# Reshaping an antibody interface on an Acinetobacter cupin

A histidine on a helix of the target lay where loops from both antibody chains met. The target was a cupin type-2 domain-containing protein from Acinetobacter, possibly a single domain of it, and the binder was an antibody Fv.

Target sequence: MTNQAFQPFKMQAHLIGLHVENFKTTIESIHNKARSQADWIIGLKDFESTQALHGHYWEKHPKGDETLLLLSGKILLSYCDGQFQNIQSVMLQAGEVIVVPQNTWHRLEVHEAGQLMFFTPAQGSKIEKVEGEADV

Starting heavy and light chains: VH: EVQLVESGGGLVQPGGSLRLSCAASGYTFSNYLIHWVRQAPGKGLEWIGGIDPLSDFTIFSPKFKGRFTISADTSKNTAYLQMNSLRAEDTAVYYCARFEKFSENTYWGQGTLVTVSS VL: DIQMTQSPSSLSASVGDRVTITCRASSSDSSIILHWYQQKPGKAPKLLIYSIDDLKSGVPSRFSGSRSGTDFTLTISSLQPEDFATYYCQQYLYNDDGTTFGQGTKVEIK

Computed backbone of the complex, before any changes:
């Protein structure tokens, strides 16, 4: 992190990488998530629609928990089993935090536009497209 | 209406340099990556790289890293492809494009022809 | 890096035929996002299918996309004369903004 110390950055263009072995922090591009060597990443996402949060896909993180902090807006978080059944949902509102346990299929649907901060394992994410999206 | 317009193509000799421009309009330029794709005559599409105009972060296909440079000027809503040490194999139509992973909102320019010949 | 191998490189078919075009990924990574484009001579590519199987607005319903393991397939259920074109897949990984295209499939109408 040479020449990055004491330099402010806009979160929307960057990820913060956390490294457990040496407790160092890296400032990374939002476009470099798959290539990050961090253990965890922290990012900020402005969202206006479910597509902005990739909410037409189920996602899971086998390597650790994901923490979501909603700074503004309103999001429905849904989670399910490995066959994408037994769907349960919880509404996340501004100022709230929720932990998605590791290896849990979940998706986000936008009910009100806003900003979401995520604390996510940097590697190993899996996705599956949501079946039965509207024919209407 | 989103529009992308390439310019700066033309005839250039081997070993020469050329800078292509992609003028963008109809959206907030700094919110989206701009990508460069080329297509040699009778050949397929080949992704070169892209830029985030907000951060100036560039990504490149491994094939093109080091030979080409991508930049952007947010005050002009324009992305650039700088090509150096051009070879005959670089003869192609060059497109700029705005891609999305999760929506249908993909936009291409009309392309600009670069011909590298003696 | 995921490599995409598109097949066939070309085909000829009659109006009304079912046509299938395949892009095969070098691994079965579940994070692959794939789009399909149509390109006619002298024109920029046009998006047909995004996100594996979502049809772009205004694209005829005879076009569809699907996935089985490492194979991504574009299907034209009943080929029409205006479907003469070259077709390309475009691949992303979920967490990577780099992309690649398949080599293309030229479809000729008999």
């Amino acid at each position: 992190m040479t020449n990055q110390a004491f330099q402010p950055f806009k979160m929307q263009a960057h990820l913060i990488g956390l490294h457990v072995e040496n407790f160092k922090t890296t400032i990374e591009s939002i476009h470099n998530k798959a290539r990050s060597q961090a253990d965890w990443i922290i990012g900020l996402k402005d969202f206006e629609s479910t597509q902005a949060l990739h909410g037409h896909y189920w996602e899971k993180h086998p390597k650790g928990d994901e923490t979501l902090l909603l700074l503004s807006g309103k999001i429905l978080l849904s989670y399910c089993d490995g066959q994408f059944q037994n769907i349960q949902s919880v509404m996340l509102q501004a100022g709230e935090v929720i932990v998605v346990p590791q290896n849990t299929w979940h998706r986000l649907e936008v009910h009100e536009a806003g900003q979401l901060m995520f604390f996510t394992p940097a590697q190993g994410s899996k996705i599956e497209k949501v079946e039965g999206e509207a024919d209407v | 209406e989103v529009q992308l317009v390439e310019s700066g193509g033309g005839l250039v000799q081997p070993g020469g340099s050329l800078r292509l421009s992609c003028a963008a309009s109809g959206y907030t330029f700094s919110n989206y990556l701009i990508h460069w794709v080329r297509q040699a005559p009778g050949k397929g599409l080949e992704w070169i790289g892209g830029i985030d105009p907000l951060s100036d972060f560039t990504i490149f296909s491994p094939k093109f890293k080091g030979r080409f440079t991508i930049s952007a000027d947010t005050s002009k809503n324009t992305a650039y492809l700088q090509m150096n040490s051009l070879r005959a194999e670089d003869t192609a139509v060059y497109y700029c494009a705005r891609f999305e992973k999760f929506s249908e909102n993909t936009y291409w320019g009309q392309g600009t022809l670069v011909t590298v010949s003696s | 890096d995921i490599q995409m191998t598109q097949s066939p490189s070309s085909l000829s078919a009659s109006v009304g035929d079912r046509v299938t075009i395949t892009c095969r990924a070098s691994s079965s990574d579940s994070s692959i996002i794939l789009h399909w484009y149509q390109q006619k001579p002298g024109k920029a590519p046009k998006l047909l299918i995004y996100s594996i199987d979502d049809l772009k607005s205004g694209v005829p319903s005879r076009f569809s996309g699907s996935r089985s393991g490492t194979d991504f397939t574009l299907t034209i259920s009943s080929l029409q004369p205006e479907d003469f074109a070259t077709y390309y897949c475009q691949q992303y990984l979920y967490n990577d903004d780099g992309t690649t295209f398949g080599q293309g499939t030229k479809v000729e109408i008999k």

Every structure and every change in binding described here came from prediction, not from measurement. Residues were numbered sequentially along each chain rather than by an antibody convention, and binder residues are labelled heavy or light.

That histidine, target His31, began among heavy Leu33, Asp52 and Phe57 and light Asp97. Elsewhere, the binder met target His54 and Tyr57, and a set of basic side chains that included Lys33, Arg35 and Lys129. A script chose the mutations, and each variant was built on and compared with the best design so far.

## 1. Light Ser51Glu

Light Ser51, in CDR-L2, hydrogen-bonded to target Tyr57 and made a backbone hydrogen bond with target Lys129. With glutamate in its place, predicted binding was stronger, and the mutation was carried forward.

Glu51 kept these bonds and added a hydrogen bond to target His56, although some packing elsewhere was lost. Its longer reach probably helped, and a negative charge may have suited the neighbourhood of the lysine.

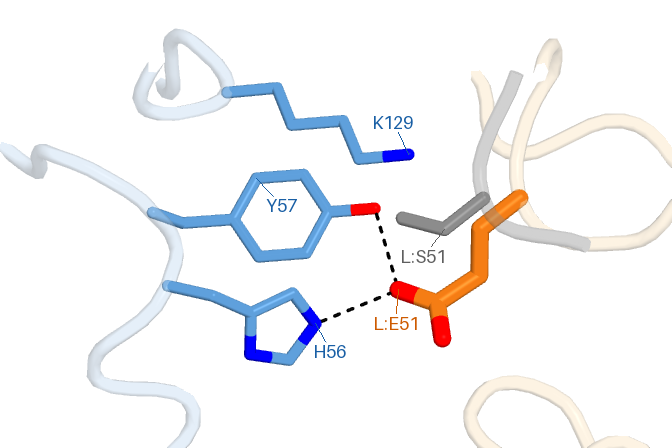
Light Ser51Glu beside target His56, Tyr57 and Lys129, with the old side chain in gray, the new one in orange and target residues in blue. In every panel, a dashed line is a polar contact in that particular model; the description keeps to bonds found in a majority of the models.

## 2. Light Tyr94Val

Light Tyr94, in CDR-L3, hydrogen-bonded to target His54 and lay against that residue, Tyr57 and Ile127. The valine variant ranked lower and was set aside.

Val94 retained only the contact with target Ile127. A short, branched side chain apparently could replace neither the reach of the ring nor its hydroxyl group.

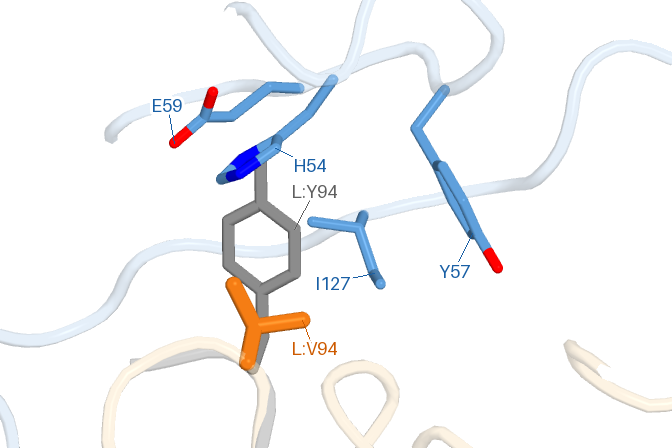
Light Tyr94Val with target His54, Tyr57, Glu59 and Ile127.

## 3. Light Asn95Asp + Gly98Val

In the same loop, light Asn95 rested against target Lys33 and Ala34, joined to them by backbone hydrogen bonds, while light Gly98 had no stable contact. Together the mutations were predicted to be beneficial, and both were retained.

Asp95 gave up the backbone bonds but formed a salt bridge with target Lys33, and neighbouring light Asp96 settled against Ala34. Val98 only grazed target Arg35. The new charge pair offered a plausible explanation, but neither mutation was tested alone.

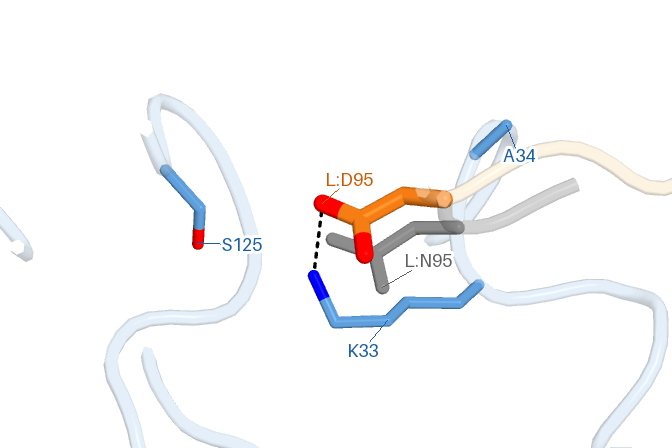
Light Asn95Asp near target Lys33, Ala34 and Ser125.

## 4. Heavy Phe102Gly

Heavy Phe102, in CDR-H3, laid its ring against target His54 and Tyr57 and made a backbone hydrogen bond with target Gln51. Predicted affinity was much lower with glycine, so phenylalanine stayed.

Gly102 merely brushed target Gln51, and new light-chain contacts did not make up the difference. Removing the ring probably left the two aromatic target residues poorly covered, and glycine may also have loosened the loop.

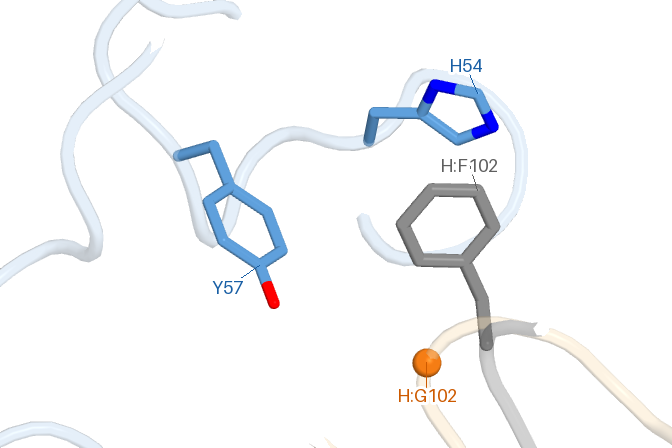
Heavy Phe102Gly with target His54 and Tyr57.

## 5. Heavy Ser103Pro

The next residue, heavy Ser103, made only glancing contact with target Gln51. Proline was predicted to be neutral and was not adopted.

Pro103 was equally peripheral. Heavy Phe102 lost its backbone bond to target Gln51, while light Ser31 and Tyr94 gained contacts with target Ser125. Either these changes offset each other or the backbone bond mattered little.

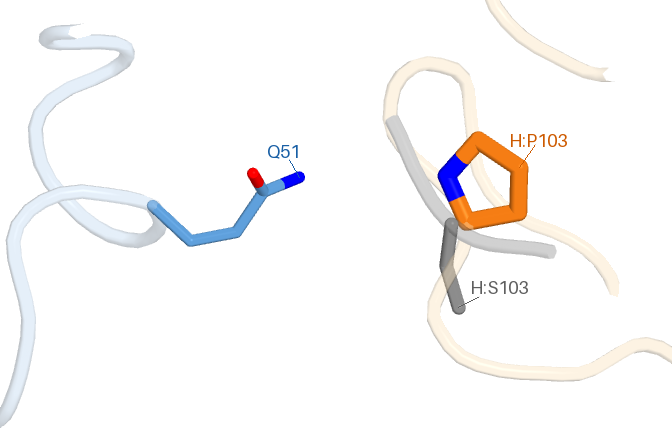
Heavy Ser103Pro next to target Gln51.

## 6. Heavy Ser55Asp

Heavy Ser55, in CDR-H2, lay just within reach of target Ala13. The aspartate variant ranked about level with the best design so far, which remained in place.

Asp55 skimmed target Ala13 and Ser29 without bonding to either. In this setting, the added carboxylate seemed to have no useful partner.

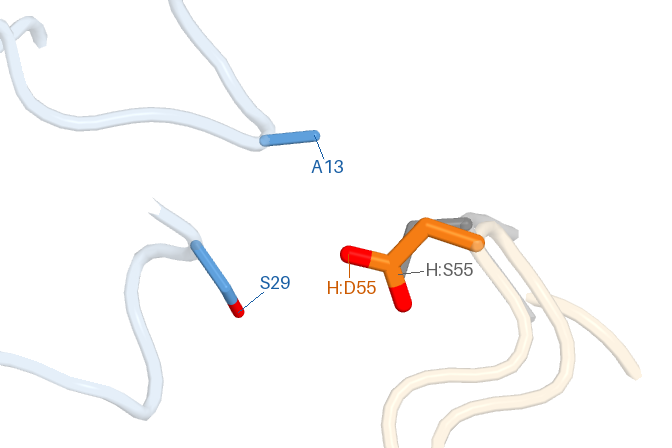
Heavy Ser55Asp near target Ala13 and Ser29.

## 7. Heavy Phe57Thr + Ser103His

Heavy Phe57, in CDR-H2, covered target Ser29, His31 and Asn32, whereas heavy Ser103 hardly met target Gln51. The pair left predicted binding essentially unchanged and was not kept.

Thr57 had only faint contact with target Ser29 and His31, and His103 remained marginal. The ring may have contributed less than its contacts suggested. Alternatively, gains elsewhere, including a salt bridge from light Asp1 to target Arg35, may have masked its loss.

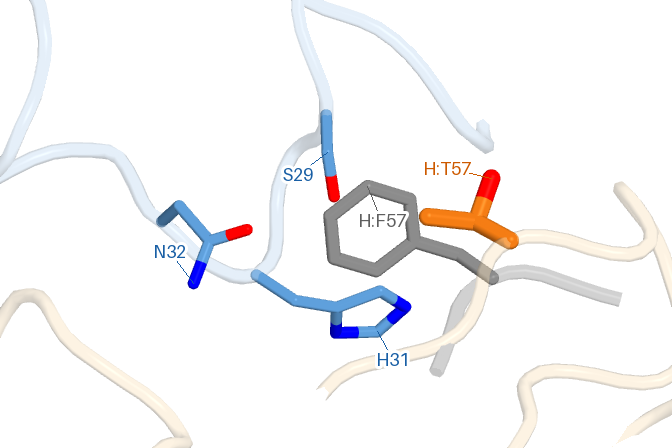
Heavy Phe57Thr with target Ser29, His31 and Asn32.

## 8. Heavy Asp52Thr + light Asp53Ala

Heavy Asp52, in CDR-H2, pressed against target His31 and hydrogen-bonded to it. Light Asp53, in CDR-L2, formed a salt bridge with target Lys129. Replacing both made predicted binding far weaker, and the variant was discarded.

Thr52 preserved both kinds of contact with the histidine, but Ala53 had no lasting contact with the target. Heavy Phe57 also left target His31 for His14 and Glu28. The missing salt bridge was the likelier cause, although the paired mutations could not exclude a cost from threonine.

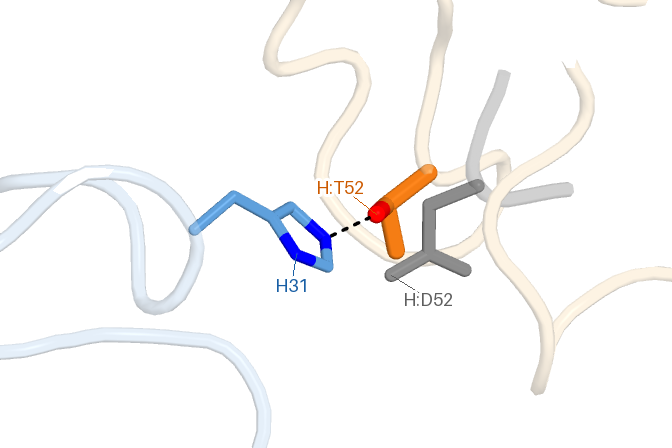
Heavy Asp52Thr beside target His31.

## 9. Light Glu51Tyr

Light Glu51 hydrogen-bonded to target His56 and Tyr57, leaned on the latter, and kept its backbone bond with target Lys129. Tyrosine was predicted to be deleterious, so glutamate was retained.

Tyr51 lay against target Tyr57 and Lys129 but made none of those hydrogen bonds. The bonds from light Tyr94 to target His54 and from heavy Phe102 to target Gln51 also disappeared. Aromatic bulk appeared to be a poor substitute for the polar contacts and may have disturbed its neighbours.

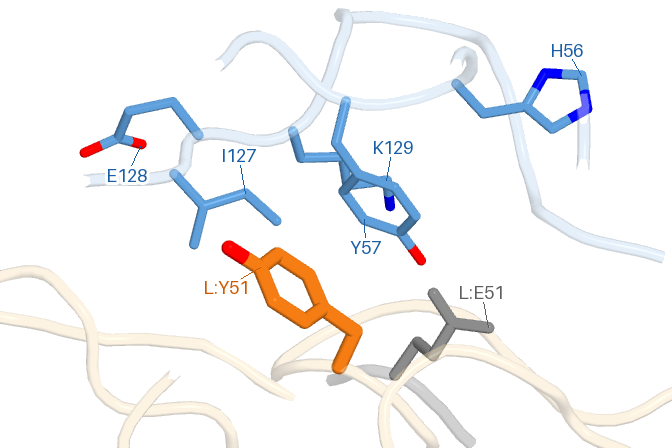
Light Glu51Tyr among target His56, Tyr57, Ile127, Glu128 and Lys129.

## 10. Heavy Asp52Ser + Ser55Asp

Heavy Asp52 was in close, hydrogen-bonded contact with target His31, and heavy Ser55 sat at the fringe by target Ala13. This variant ranked higher and became the best design so far.

Ser52 scarcely reached the histidine, but Asp55 now hydrogen-bonded to target Ser29, and heavy Leu54 rested on Ala13. Because Ser55Asp alone had been neutral, the gain evidently required Asp52Ser, either by itself or in combination. Removing one carboxylate may have let the other settle without repulsion from within the loop.

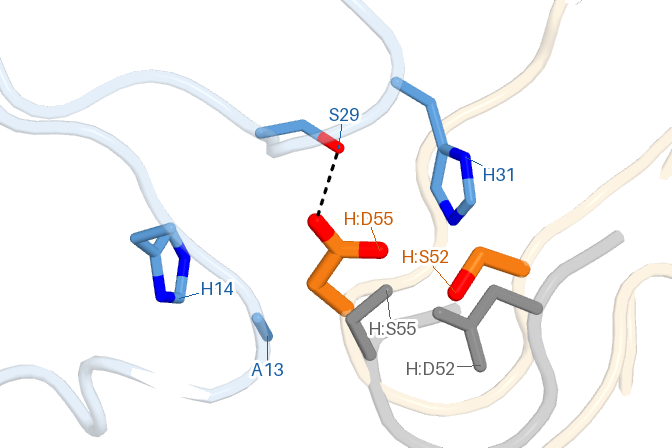
Heavy Asp52Ser + Ser55Asp with target Ala13, His14, Ser29 and His31.

## 11. Light Glu51Ser

In the updated design, light Glu51 lay against target Tyr57 and hydrogen-bonded to it, with the backbone bond to target Lys129 intact. Restoring the original serine lowered predicted affinity, and Glu51 stayed.

Ser51 made the same hydrogen bonds but no longer packed against the tyrosine. Taken with the first and ninth variants, this suggested that the position favoured length and polar bonding together, perhaps helped by negative charge.

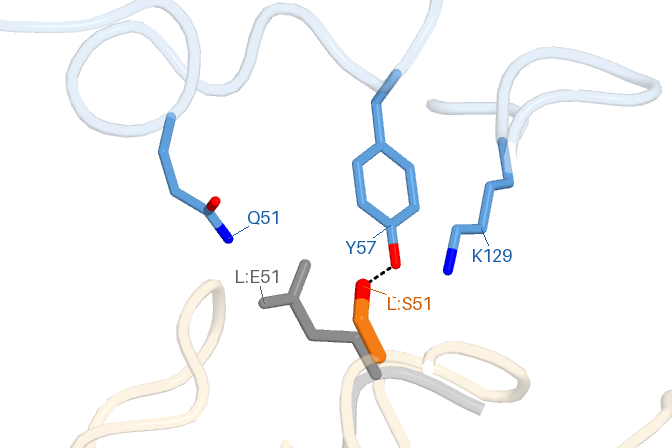
Light Glu51Ser with target Gln51, Tyr57 and Lys129.

## 12. Light Tyr94Leu + Asp97Ser

Light Tyr94 now hydrogen-bonded to target His54 and Glu59 and lay against Glu59 and Ile127. Light Asp97 contacted target His31 through packing and a hydrogen bond. The double mutation was predicted to be harmful and was dropped.

Leu94 reached target Ser125 and Ile127 but formed no hydrogen bonds, while Ser97 kept only a trace of contact with His31. Losing polar partners at both positions was the probable cost. This agreed with Tyr94Val, but left the share due to Asp97Ser unresolved.

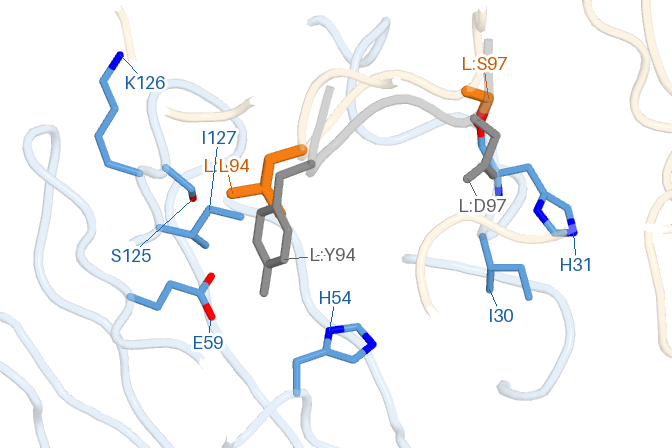
Light Tyr94Leu + Asp97Ser with target residues including His31, His54, Glu59, Ser125 and Ile127.

## 13. Heavy Leu33Thr

Heavy Leu33, in CDR-H1, was packed against target His31. Predicted binding was weaker with threonine, so leucine was kept.

Thr33 fell almost out of contact, and light-chain gains at target Ser125 and Ile127 did not compensate. The histidine ring was probably better served by the longer, nonpolar side chain.

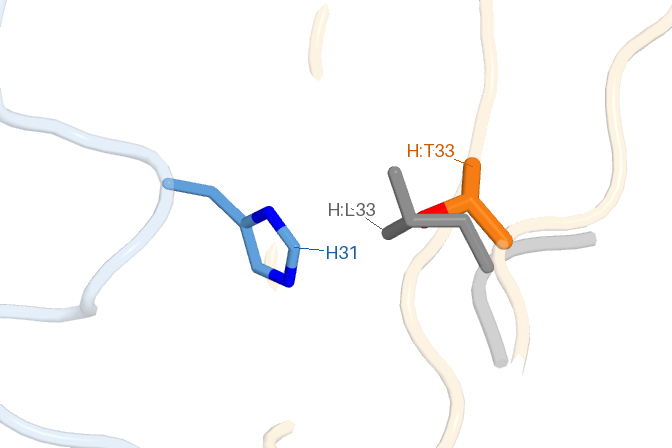
Heavy Leu33Thr beside target His31.

## 14. Light Asp95Asn + Asp96Ser

Light Asp95 and Asp96 formed salt bridges with target Lys33 and Arg35, respectively, and rested against Lys33 and Ala34. The variant lacking both charges ranked lower and was not carried forward.

Asn95 hydrogen-bonded instead to the backbone of target Ser125, and Ser96 only grazed Ala34. The binder shifted on the target, with heavy Phe57 moving from target Ser29 and His31 to Arg35. The acidic pair had probably helped to position the loop against this basic helix, although the individual contributions were not separated.

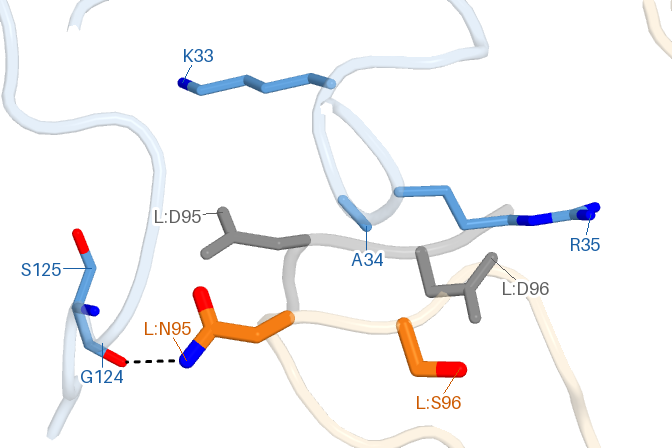
Light Asp95Asn + Asp96Ser near target Lys33, Ala34, Arg35, Gly124 and Ser125.

## The resulting design and the preferences of the site

The best design overall was the tenth variant, which carried heavy Asp52Ser + Ser55Asp and light Ser51Glu + Asn95Asp + Gly98Val. It ranked far higher than the starting design, and its interface was predicted with confidence.

Final heavy and light chains: VH: EVQLVESGGGLVQPGGSLRLSCAASGYTFSNYLIHWVRQAPGKGLEWIGGISPLDDFTIFSPKFKGRFTISADTSKNTAYLQMNSLRAEDTAVYYCARFEKFSENTYWGQGTLVTVSS VL: DIQMTQSPSSLSASVGDRVTITCRASSSDSSIILHWYQQKPGKAPKLLIYEIDDLKSGVPSRFSGSRSGTDFTLTISSLQPEDFATYYCQQYLYDDDVTTFGQGTKVEIK

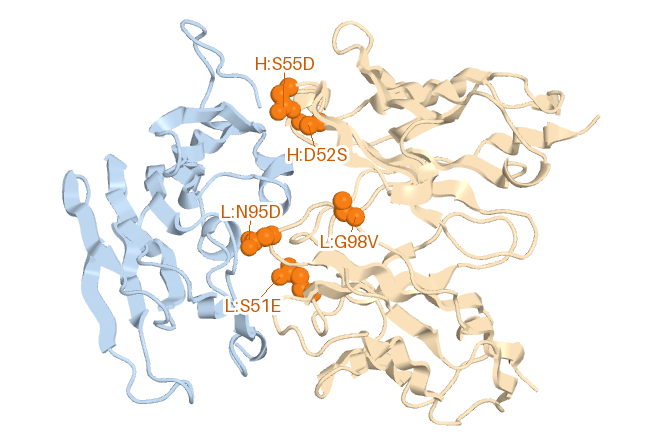
The whole final complex, with the target in pale blue, the binder in pale orange and side chains that differ from the start as orange spheres.

The predictions favoured ring and nonpolar contacts surrounded by acidic side chains. Single mutations supported an aromatic ring at heavy 102 against target His54 and Tyr57, leucine at heavy 33 against target His31, and tyrosine at light 94, reaching target His54, Glu59 and Ile127. At light 51, glutamate suited target Tyr57 better than either serine or tyrosine.

Paired mutations gave less direct support for aspartates at light 53, 95 and 96, facing target Lys129, Lys33 and Arg35, and at light 97 beside target His31. In CDR-H2, serine at heavy 52 with aspartate at heavy 55 was preferred, while heavy 57 and 103 appeared tolerant of the changes tried. The predictions argued against shrinking heavy Phe102, heavy Leu33 or light Tyr94, placing a bulky ring at light 51, or removing the carboxylates that faced the target's lysines and arginine.